User: A leucine, two places along a strand from an aspartate, marks the site on my target, a DUF2541 family protein from Pantoea. The binder is an antibody Fv.

Target: MLKKIILITSLIGLSAPAFAATQCGPFNLRTDKSGWFSVNGERAKTQKITFSKEKGDYANATVKLLVKNSKAPGMVDMELTNLEGKGLLRAQIVRTSQSQIRIRGLYDCEPAK

Starting design: VH: QVQLQESGPGLVKPSETLSLTCTVSGFSLSGYLFHWVRQAPGKGLEWLGVIASTGNKDYNTPFTSRLTISVDTSKNQFSLKLSSVTAADTAVYYCARSGSGAFDHWGQGTLVTVSS VL: EIVLTQSPDFQSVTPKEKVTITCRASQSVEKNLHWYQQKPDQSPKLLIKHASQSVSGIPSRFSGSGSGTDFTLTINSLEAEDAATYYCQQSFVNPHTFGQGTKLEIK

Modelled complex:
């Protein structure tokens, strides 16, 4: 008696994907092999990642970065907030003098190439 | 279809508060940036501020003491309040959505006249 | 804040000719510069985004170029319907700013 064979798709678990490269206004955000963030090619000096759902779920995460400004002297304080895969980046220069160019913005994010 | 529509009183007395609402339809507010831009009669465009659905916001510097932008995600609305208005605040007020910094959708605009 | 200065303020132009409008930023905005058309009693309409990227539904006679501080909007073969005021806008930093506008009229 031949039972109907139900084709079971192999278990392709969608493991929580690594952070996909992301463009938020003038800032390109990526991670290296270790999962450490870079912004416009500058490796973050500090990072703090908080997941609002499952650990490793970057679609639902807050990423706080301190990174060297690739466009001018100084550091940029950044907060990427992802909710349901839609990202917003708040960026603000950490001023050490009055003469530093002030970079401040709020940006929507999109996938980068 | 994305649509934005401004609403509110067309006439406001000096020293009072100008209050406008932008109603968004055709999509959820989540993950987008929404702006207020105004244009005095015969003049250029002036950016007032931006808000995200999360409540994150930023204002143009001259307005930081008088301007409040807010969002109500349950109603698909974001709002503008400008206190202590003068004749200089007479303008057409636009709401707009940005995509990657470009304002790709605009409301039709509403004229607000400040007059006694 | 980043000041955008357009040139010219006003131009009277013959149909079918090429028109150029410039926008100069007081600081680099990289490619975060956008162009709008506004006809009387209408909302602004996005023409070009990110200095040179086309926008769906915009005639191909509109093109943009530039990066950094100097940007150009080109209308390659002016149509009568292109009579309008044109604005540049930067999104590099808050506050977002607009140029003062360039009014085009048809001769």
């Amino acid at each position: 008696m031949l039972k109907k064979i139900i084709l079971i798709t192999s278990l392709i678990g969608l493991s929580a994907p690594a952070f996909a490269a992301t463009q938020c206004g003038p800032f390109n955000l990526r991670t290296d092999k270790s999962g450490w963030f870079s912004v416009n090619g500058e490796r973050a000096k500090t990072q703090k990642i908080t997941f609002s759902k499952e650990k490793g779920d970057y679609a639902n995460a807050t990423v706080k970065l301190l990174v060297k400004n690739s466009k001018a002297p100084g550091m940029v304080d950044m907060e990427l907030t992802n909710l349901e895969g839609k990202g917003l980046l708040r960026a603000q220069i950490v001023r050490t003098s009055q003469s530093q160019i002030r970079i401040r913005g709020l940006y929507d994010c999109e996938p980068a190439k | 279809q994305v649509q934005l529509q401004e609403s509110g009183p067309g006439l406001v007395k000096p020293s009072e508060t100008l209050s406008l609402t932008c109603t968004v339809s055709g999509f959820s507010l989540s993950g987008y940036l929404f702006h207020w831009v105004r244009q005095a009669p015969g003049k250029g465009l002036e950016w007032l501020g931006v808000i995200a659905s999360t409540g994150n916001k930023d204002y143009n510097t001259p307005f930081t003491s008088r301007l409040t932008i807010s969002v109500d995600t349950s109603k698909n609305q974001f709002s503008l309040k400008l206190s202590s208005v003068t004749a200089a605040d007479t303008a057409v007020y636009y709401c707009a959505r940005s995509g990657s910094g470009a304002f790709d959708h605009w409301g039709q605009g509403t004229l607000v006249t400040v007059s006694s | 804040e980043i000041v955008l200065t357009q040139s010219p303020d006003f131009q009277s132009v013959t149909p079918k000719e090429k028109v150029t409008i410039t926008c100069r930023a007081s600081q680099s905005v990289e490619k975060n510069l956008h162009w709008y058309q506004q006809k009387p009693d209408q909302s602004p309409k996005l023409l070009i985004k990110h200095a040179s990227q086309s926008v769906s539904g915009i005639p191909s006679r509109f093109s943009g170029s530039g990066s950094g501080t100097d940007f150009t909007l080109t209308i390659n073969s002016l149509e009568a319907e292109d009579a309008a005021t044109y604005y540049c806008q930067q999104s590099f930093v808050n506050p977002h700013t607009f140029g003062q506008g360039t009014k085009l009229e048809i001769k």

How do they meet?

Model: Every structure and binding effect here is computed rather than measured. Numbering is sequential along each chain. The leucine is target L106, touched by heavy L33 and N56. The aspartate, target D108, hydrogen bonds to the backbone of heavy S100. Light CDR3 lies along the same strand, while heavy D58 and light E30 form salt bridges with target R104 and K71, respectively. Each variant is compared with the incumbent, the best design so far.

User: Heavy L33, in CDR1, rests against target L88, L106, Y107 and D108. What does L33F do?

Model: It brings a large predicted loss. No reliable pose emerges, so contacts cannot explain it, though the ring may be too bulky for this spot.

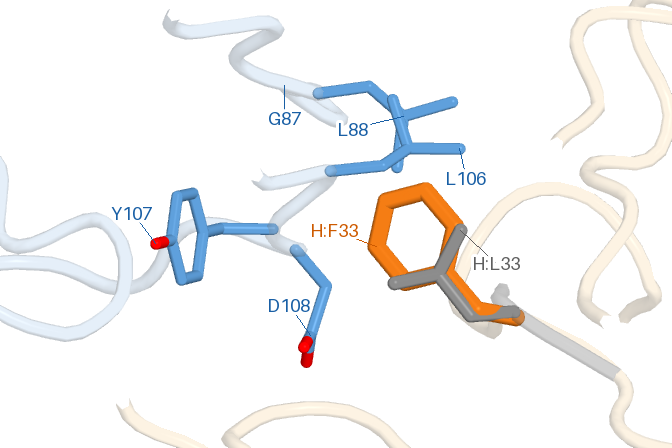
Heavy L33F overlaid on the incumbent's pose, with the old side chain gray, the new one orange, and target L88, L106, Y107 and D108 blue. Each close-up shows one of several predicted models, with close polar atoms joined by dashes; the text follows the consensus of the predictions, so the two can differ.

User: Heavy G101, in CDR3, grazes target D108. What about G101K?

Model: That is expected to hurt. Lysine only brushes target G25 and D108 and forms no salt bridge, so it may add bulk without a compensating interaction.

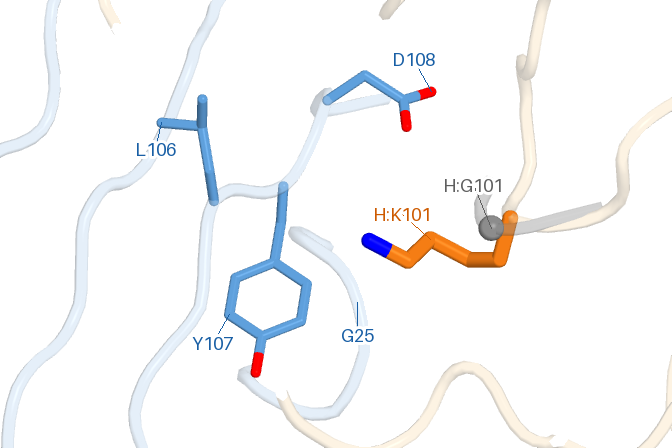
Heavy G101K beside target G25 and D108.

User: Suppose heavy L33E replaces the leucine lying on target L88 and L106 through D108?

Model: The modelled interface deteriorates sharply, leaving the pose uncertain. A carboxylate plausibly suits neither the target's two leucines nor its acidic D108.

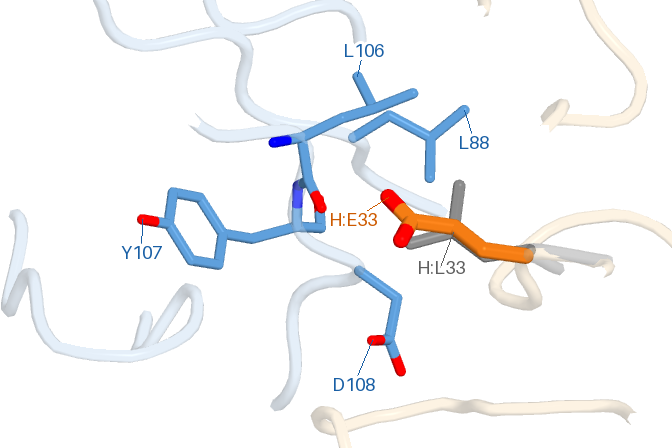
Heavy L33E overlaid on the incumbent's pose, with target L88, L106, Y107 and D108.

User: Heavy S100, in CDR3, hydrogen bonds to target E110 and, through its backbone, to D108. How does S100I fare?

Model: It is expected to be a weaker binder. The backbone bond survives, but isoleucine merely leans on target E110, probably a poor substitute for a hydroxyl beside that charge.

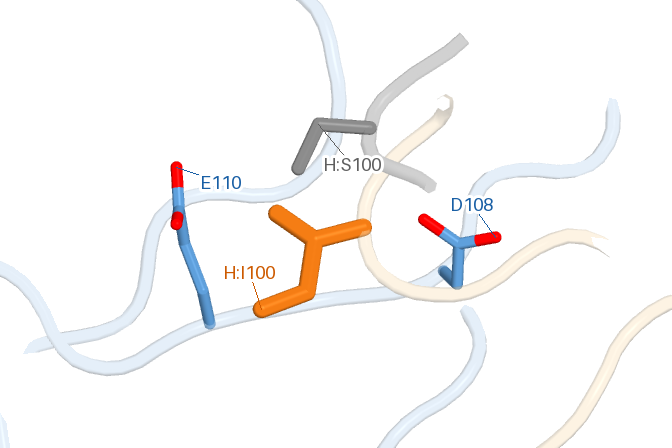
Heavy S100I with target D108 and E110.

User: And heavy L33D, at the leucine contacting target L88, L106, Y107 and D108?

Model: It is predicted to be very harmful, and no dependable pose results. As with glutamate, the likely trouble is an acid amid hydrophobic groups and near another acid.

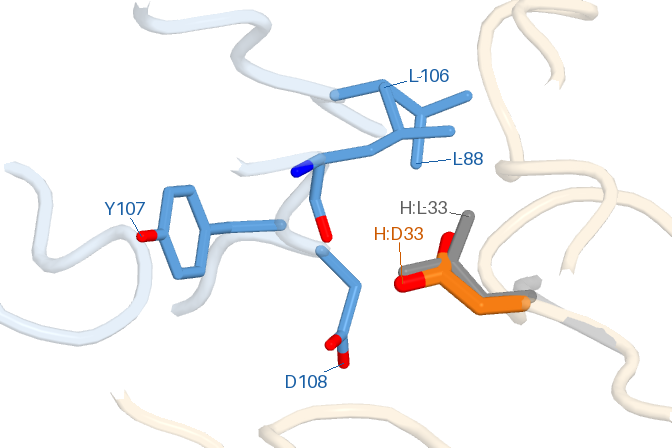
Heavy L33D overlaid on the incumbent's pose, near target L88, L106, Y107 and D108.

User: Heavy G31, in CDR1, lightly contacts target K86, L88 and D108. What follows from G31D?

Model: A large predicted loss follows. Without a trustworthy pose the cause is unclear, although there may be little room for a side chain.

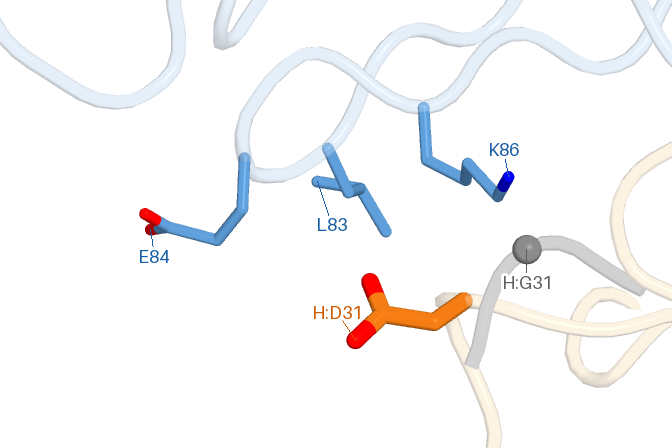
Heavy G31D with target L83, E84 and K86.

User: Its neighbour, heavy S30, just reaches target K86. What about S30F?

Model: The mutation is predicted to be harmless but no advance, so it is not kept. Phenylalanine spreads over target T81, L83, K86 and L88, suggesting that extra contact at this edge is worth little.

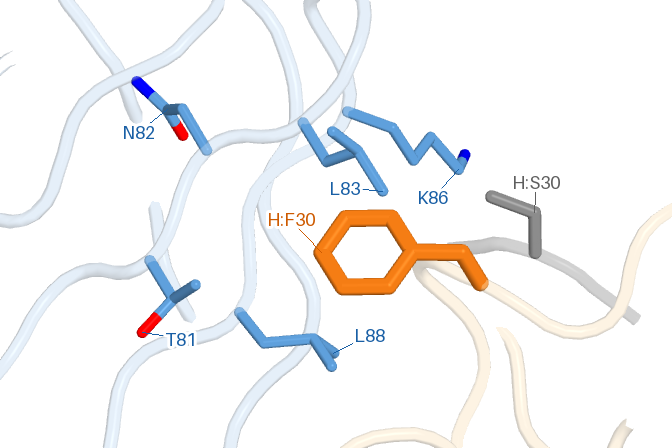
Heavy S30F with target T81, L83, K86 and L88.

User: Heavy L33 touches target L88 and L106 through D108, and heavy N56, in CDR2, also touches L106. What if L33N and N56S come together?

Model: The modelled interface deteriorates. Both new residues touch target L106, and heavy N33, S98 and G101 gain hydrogen bonds to target D108. These may not repay the lost packing on target L88 and Y107, but the mutations' effects cannot be separated.

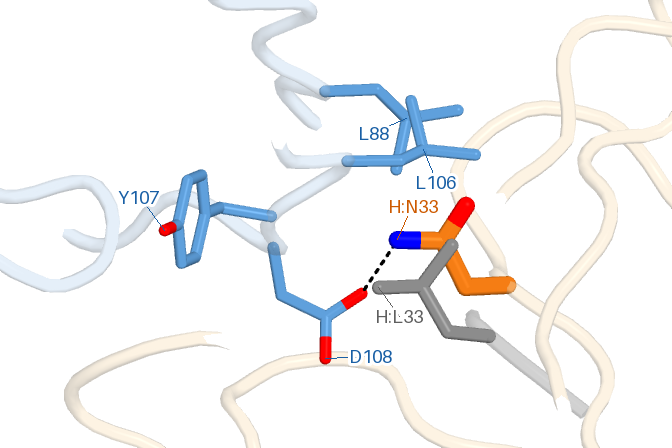
Heavy L33N with target L88, L106, Y107 and D108.

User: Light N94, in CDR3, pairs backbone to backbone with target R104 and sits against G105. Does N94Y matter?

Model: Predicted binding is about the same, and the incumbent stays. Tyrosine contacts target G105 and L106 and bonds to the L106 backbone instead of R104, while heavy N56 reaches target R90. The exchanges may simply cancel.

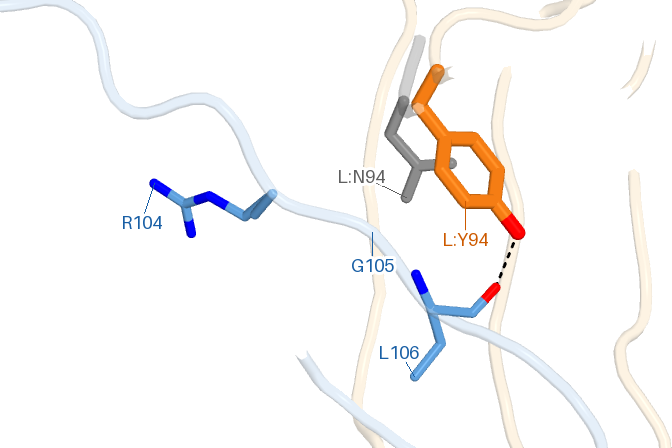
Light N94Y with target R104, G105 and L106.

User: Light E30, in CDR1, forms the salt bridge to target K71. Light F92, in CDR3, covers target P26 and bonds through its backbone to Y107. What about E30L with F92W?

Model: The pair is expected to hurt. Tryptophan keeps the old contacts and adds target F27, while leucine meets K71 without pairing its charge. The missing salt bridge is a plausible cause, though neither mutation is tested alone.

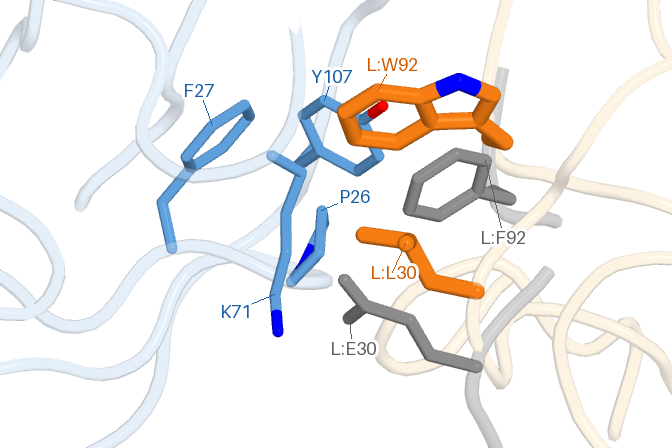
Light E30L and F92W with target P26, F27, K71 and Y107.

User: Heavy V50, in CDR2, skims target L106. What does V50L change?

Model: The modelled interface holds roughly level, so valine stays. Leucine settles on target L106, and heavy CDR3 adds contacts with target D108 and E110. However, heavy N56 leaves L106 and light N94 loses its backbone bond to target R104, perhaps offsetting those additions.

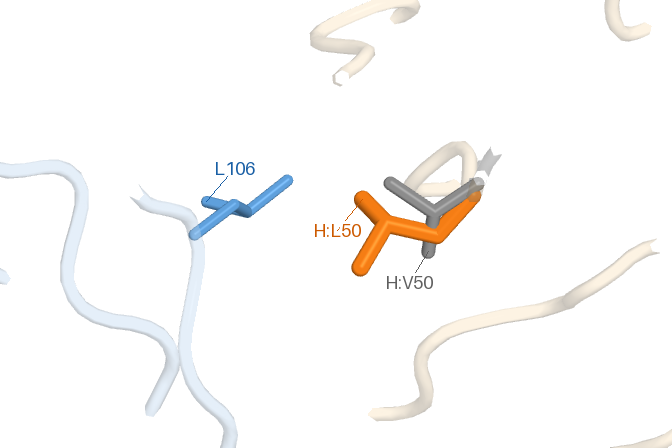
Heavy V50L beside target L106.

User: Light N94 has that backbone bond to target R104 and its contact with G105. How does N94L do?

Model: It gives a predicted gain and becomes the incumbent. Leucine retains both interactions and also lies against target R104, while target R90 gains a bond to the heavy K57 backbone and a salt bridge with heavy D58. Unlike tyrosine, leucine seems to add packing without disturbing the backbone pairing.

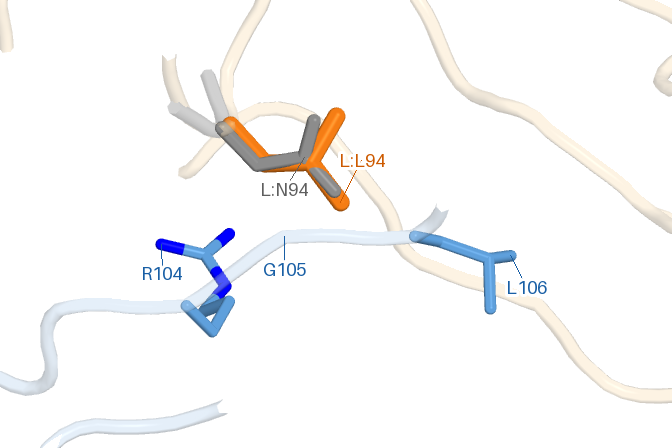
Light N94L with target R104, G105 and L106.

User: On that background, light E30 pairs with target K71, and light F92 contacts target P26 and Y107. What about E30D plus F92P?

Model: This variant is expected to be a much weaker binder. Proline keeps its position's contacts, but aspartate finds no stable partner. Light L94 loses its hold on target R104, and heavy D58 its bridge to R90. The shorter acid may not reach, proline may distort the loop, or both.

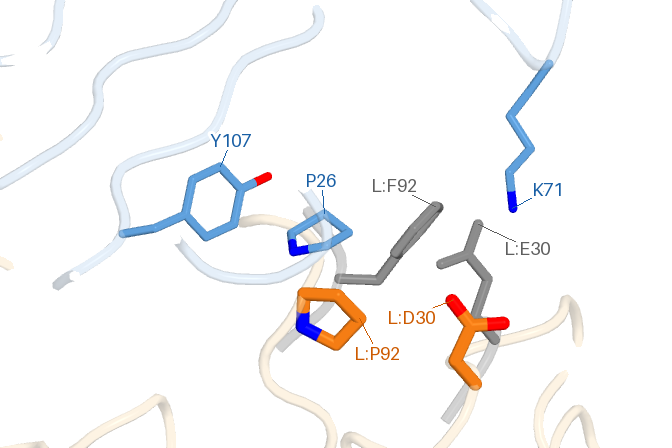
Light E30D and F92P with target P26, K71 and Y107.

User: Back at heavy V50, with its faint contact to target L106, what does V50F do?

Model: The predicted loss is large, with no convincing pose. Since leucine is tolerated, the rigid ring may exceed the available space.

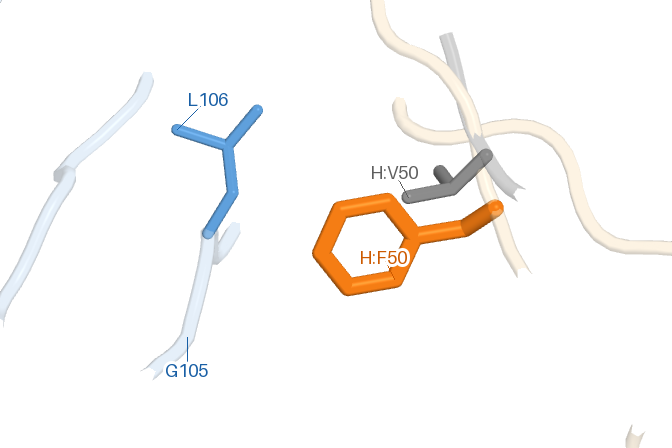
Heavy V50F with target G105 and L106.

User: And heavy G101E, at the glycine that grazes target D108?

Model: It is predicted to be neutral and is not carried forward. Glutamate lies against target G25 and Y107 and makes hydrogen bonds with D108 involving backbone atoms. Repulsion between the nearby acids may cancel that benefit. Since lysine fares worse, charge alone does not explain this position.

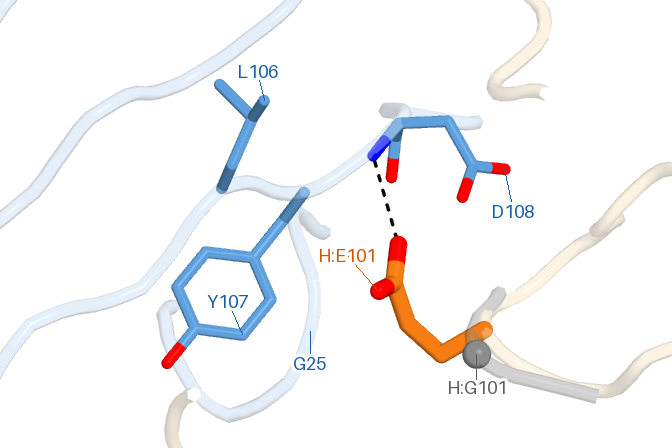
Heavy G101E with target G25, Y107 and D108.

User: In heavy CDR2, A52 touches target L88, while D58 bridges to target R90 and R104 and rests on the latter. What about A52W with D58G?

Model: Together they are expected to hurt badly. Tryptophan covers target K86, G87 and L88, but glycine makes no lasting contact, and the backbone bonds from heavy K57 and Y59 to those arginines disappear. Losing this polar network is a likely cause, though tryptophan's bulk could contribute.

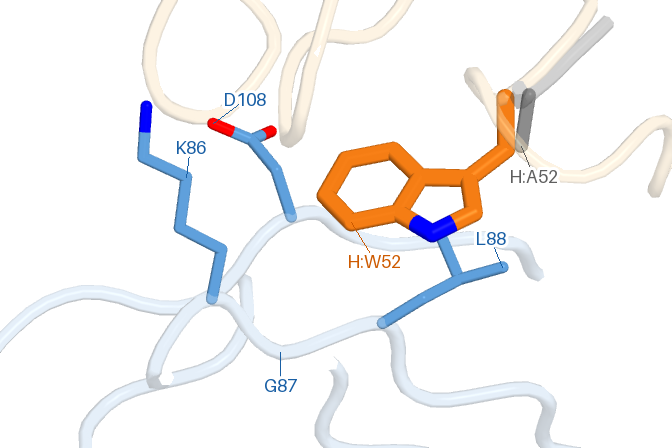
Heavy A52W with target K86, G87 and L88.

User: Heavy N56 now sits against target L88, and light F92 still meets target P26 and Y107. What happens with heavy N56T and light F92L?

Model: The modelled interface improves, and both mutations join the incumbent. Threonine touches target L88 and L106, while leucine preserves the P26 packing and Y107 backbone bond. Heavy D58 loses its bridge to target R90, and heavy S100 its bond to E110. Threonine's methyl group may suit the target's leucines, but neither mutation can be credited alone.

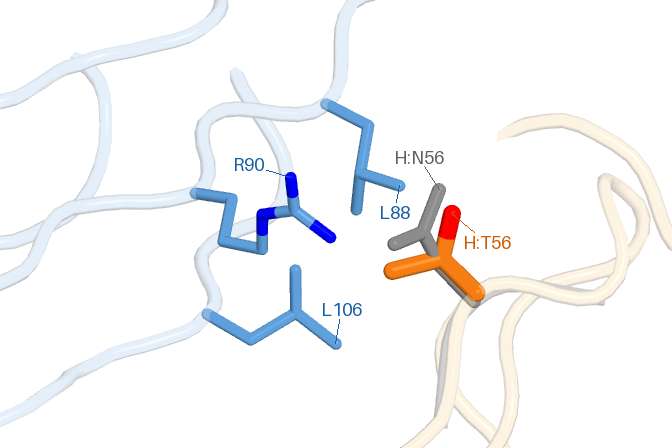
Heavy N56T with target L88, R90 and L106.

User: Light N32, in CDR1, has no consistent contact with the target. What about N32F?

Model: It is predicted to be helpful and is kept. Phenylalanine lies over target G25 and P26, where exposed backbone and a proline ring probably offer a good surface for an aromatic face.

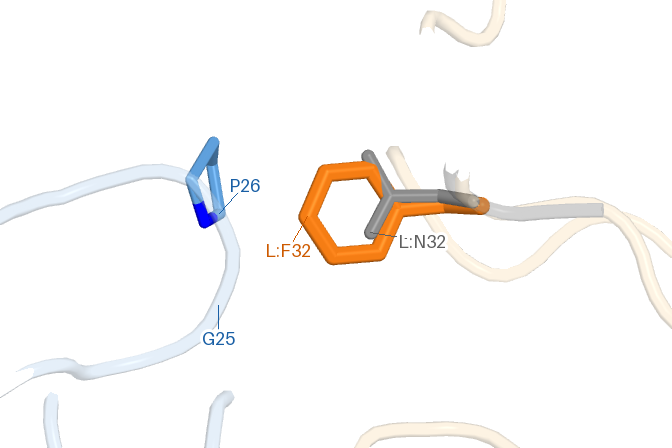
Light N32F with target G25 and P26.

User: Which design ranks best overall?

Model: The one carrying heavy N56T with light N32F, F92L and N94L, which is expected to be a much stronger binder than the start.

Final design: VH: QVQLQESGPGLVKPSETLSLTCTVSGFSLSGYLFHWVRQAPGKGLEWLGVIASTGTKDYNTPFTSRLTISVDTSKNQFSLKLSSVTAADTAVYYCARSGSGAFDHWGQGTLVTVSS VL: EIVLTQSPDFQSVTPKEKVTITCRASQSVEKFLHWYQQKPDQSPKLLIKHASQSVSGIPSRFSGSGSGTDFTLTINSLEAEDAATYYCQQSLVLPHTFGQGTKLEIK

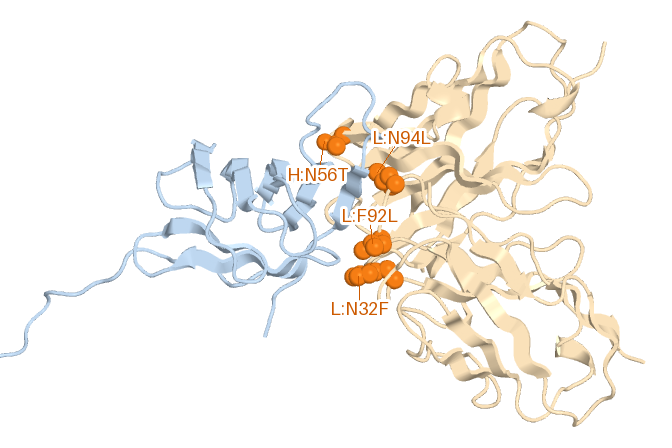
The whole final complex, with the target pale blue, the binder pale orange and side chains that differ from the start as orange spheres.

User: What does this target want from a binder?

Model: The predictions favor modestly sized side chains over target L88 and L106, with leucine at heavy 33 and threonine at heavy 56. Around target P26, they favor phenylalanine at light 32 and accept leucine at light 92, though that leucine and the threonine are only assessed together. Leucine also suits light 94, against target R104 and G105.

Backbone hydrogen bonds hold the target strand, with light 94 and heavy Y59 meeting R104, light 92 meeting Y107, and heavy S100 meeting D108. The favored design keeps serine over isoleucine at heavy 100, and retains the acids at heavy 58 and light 30 for target R104 and K71, although neither acid is changed alone.

The predictions argue against acids or phenylalanine at heavy 33, aspartate at heavy 31, phenylalanine at heavy 50 and lysine at heavy 101. Extra contact alone is not enough: they favor well-fitted packing that preserves the backbone pairing and those two salt bridges.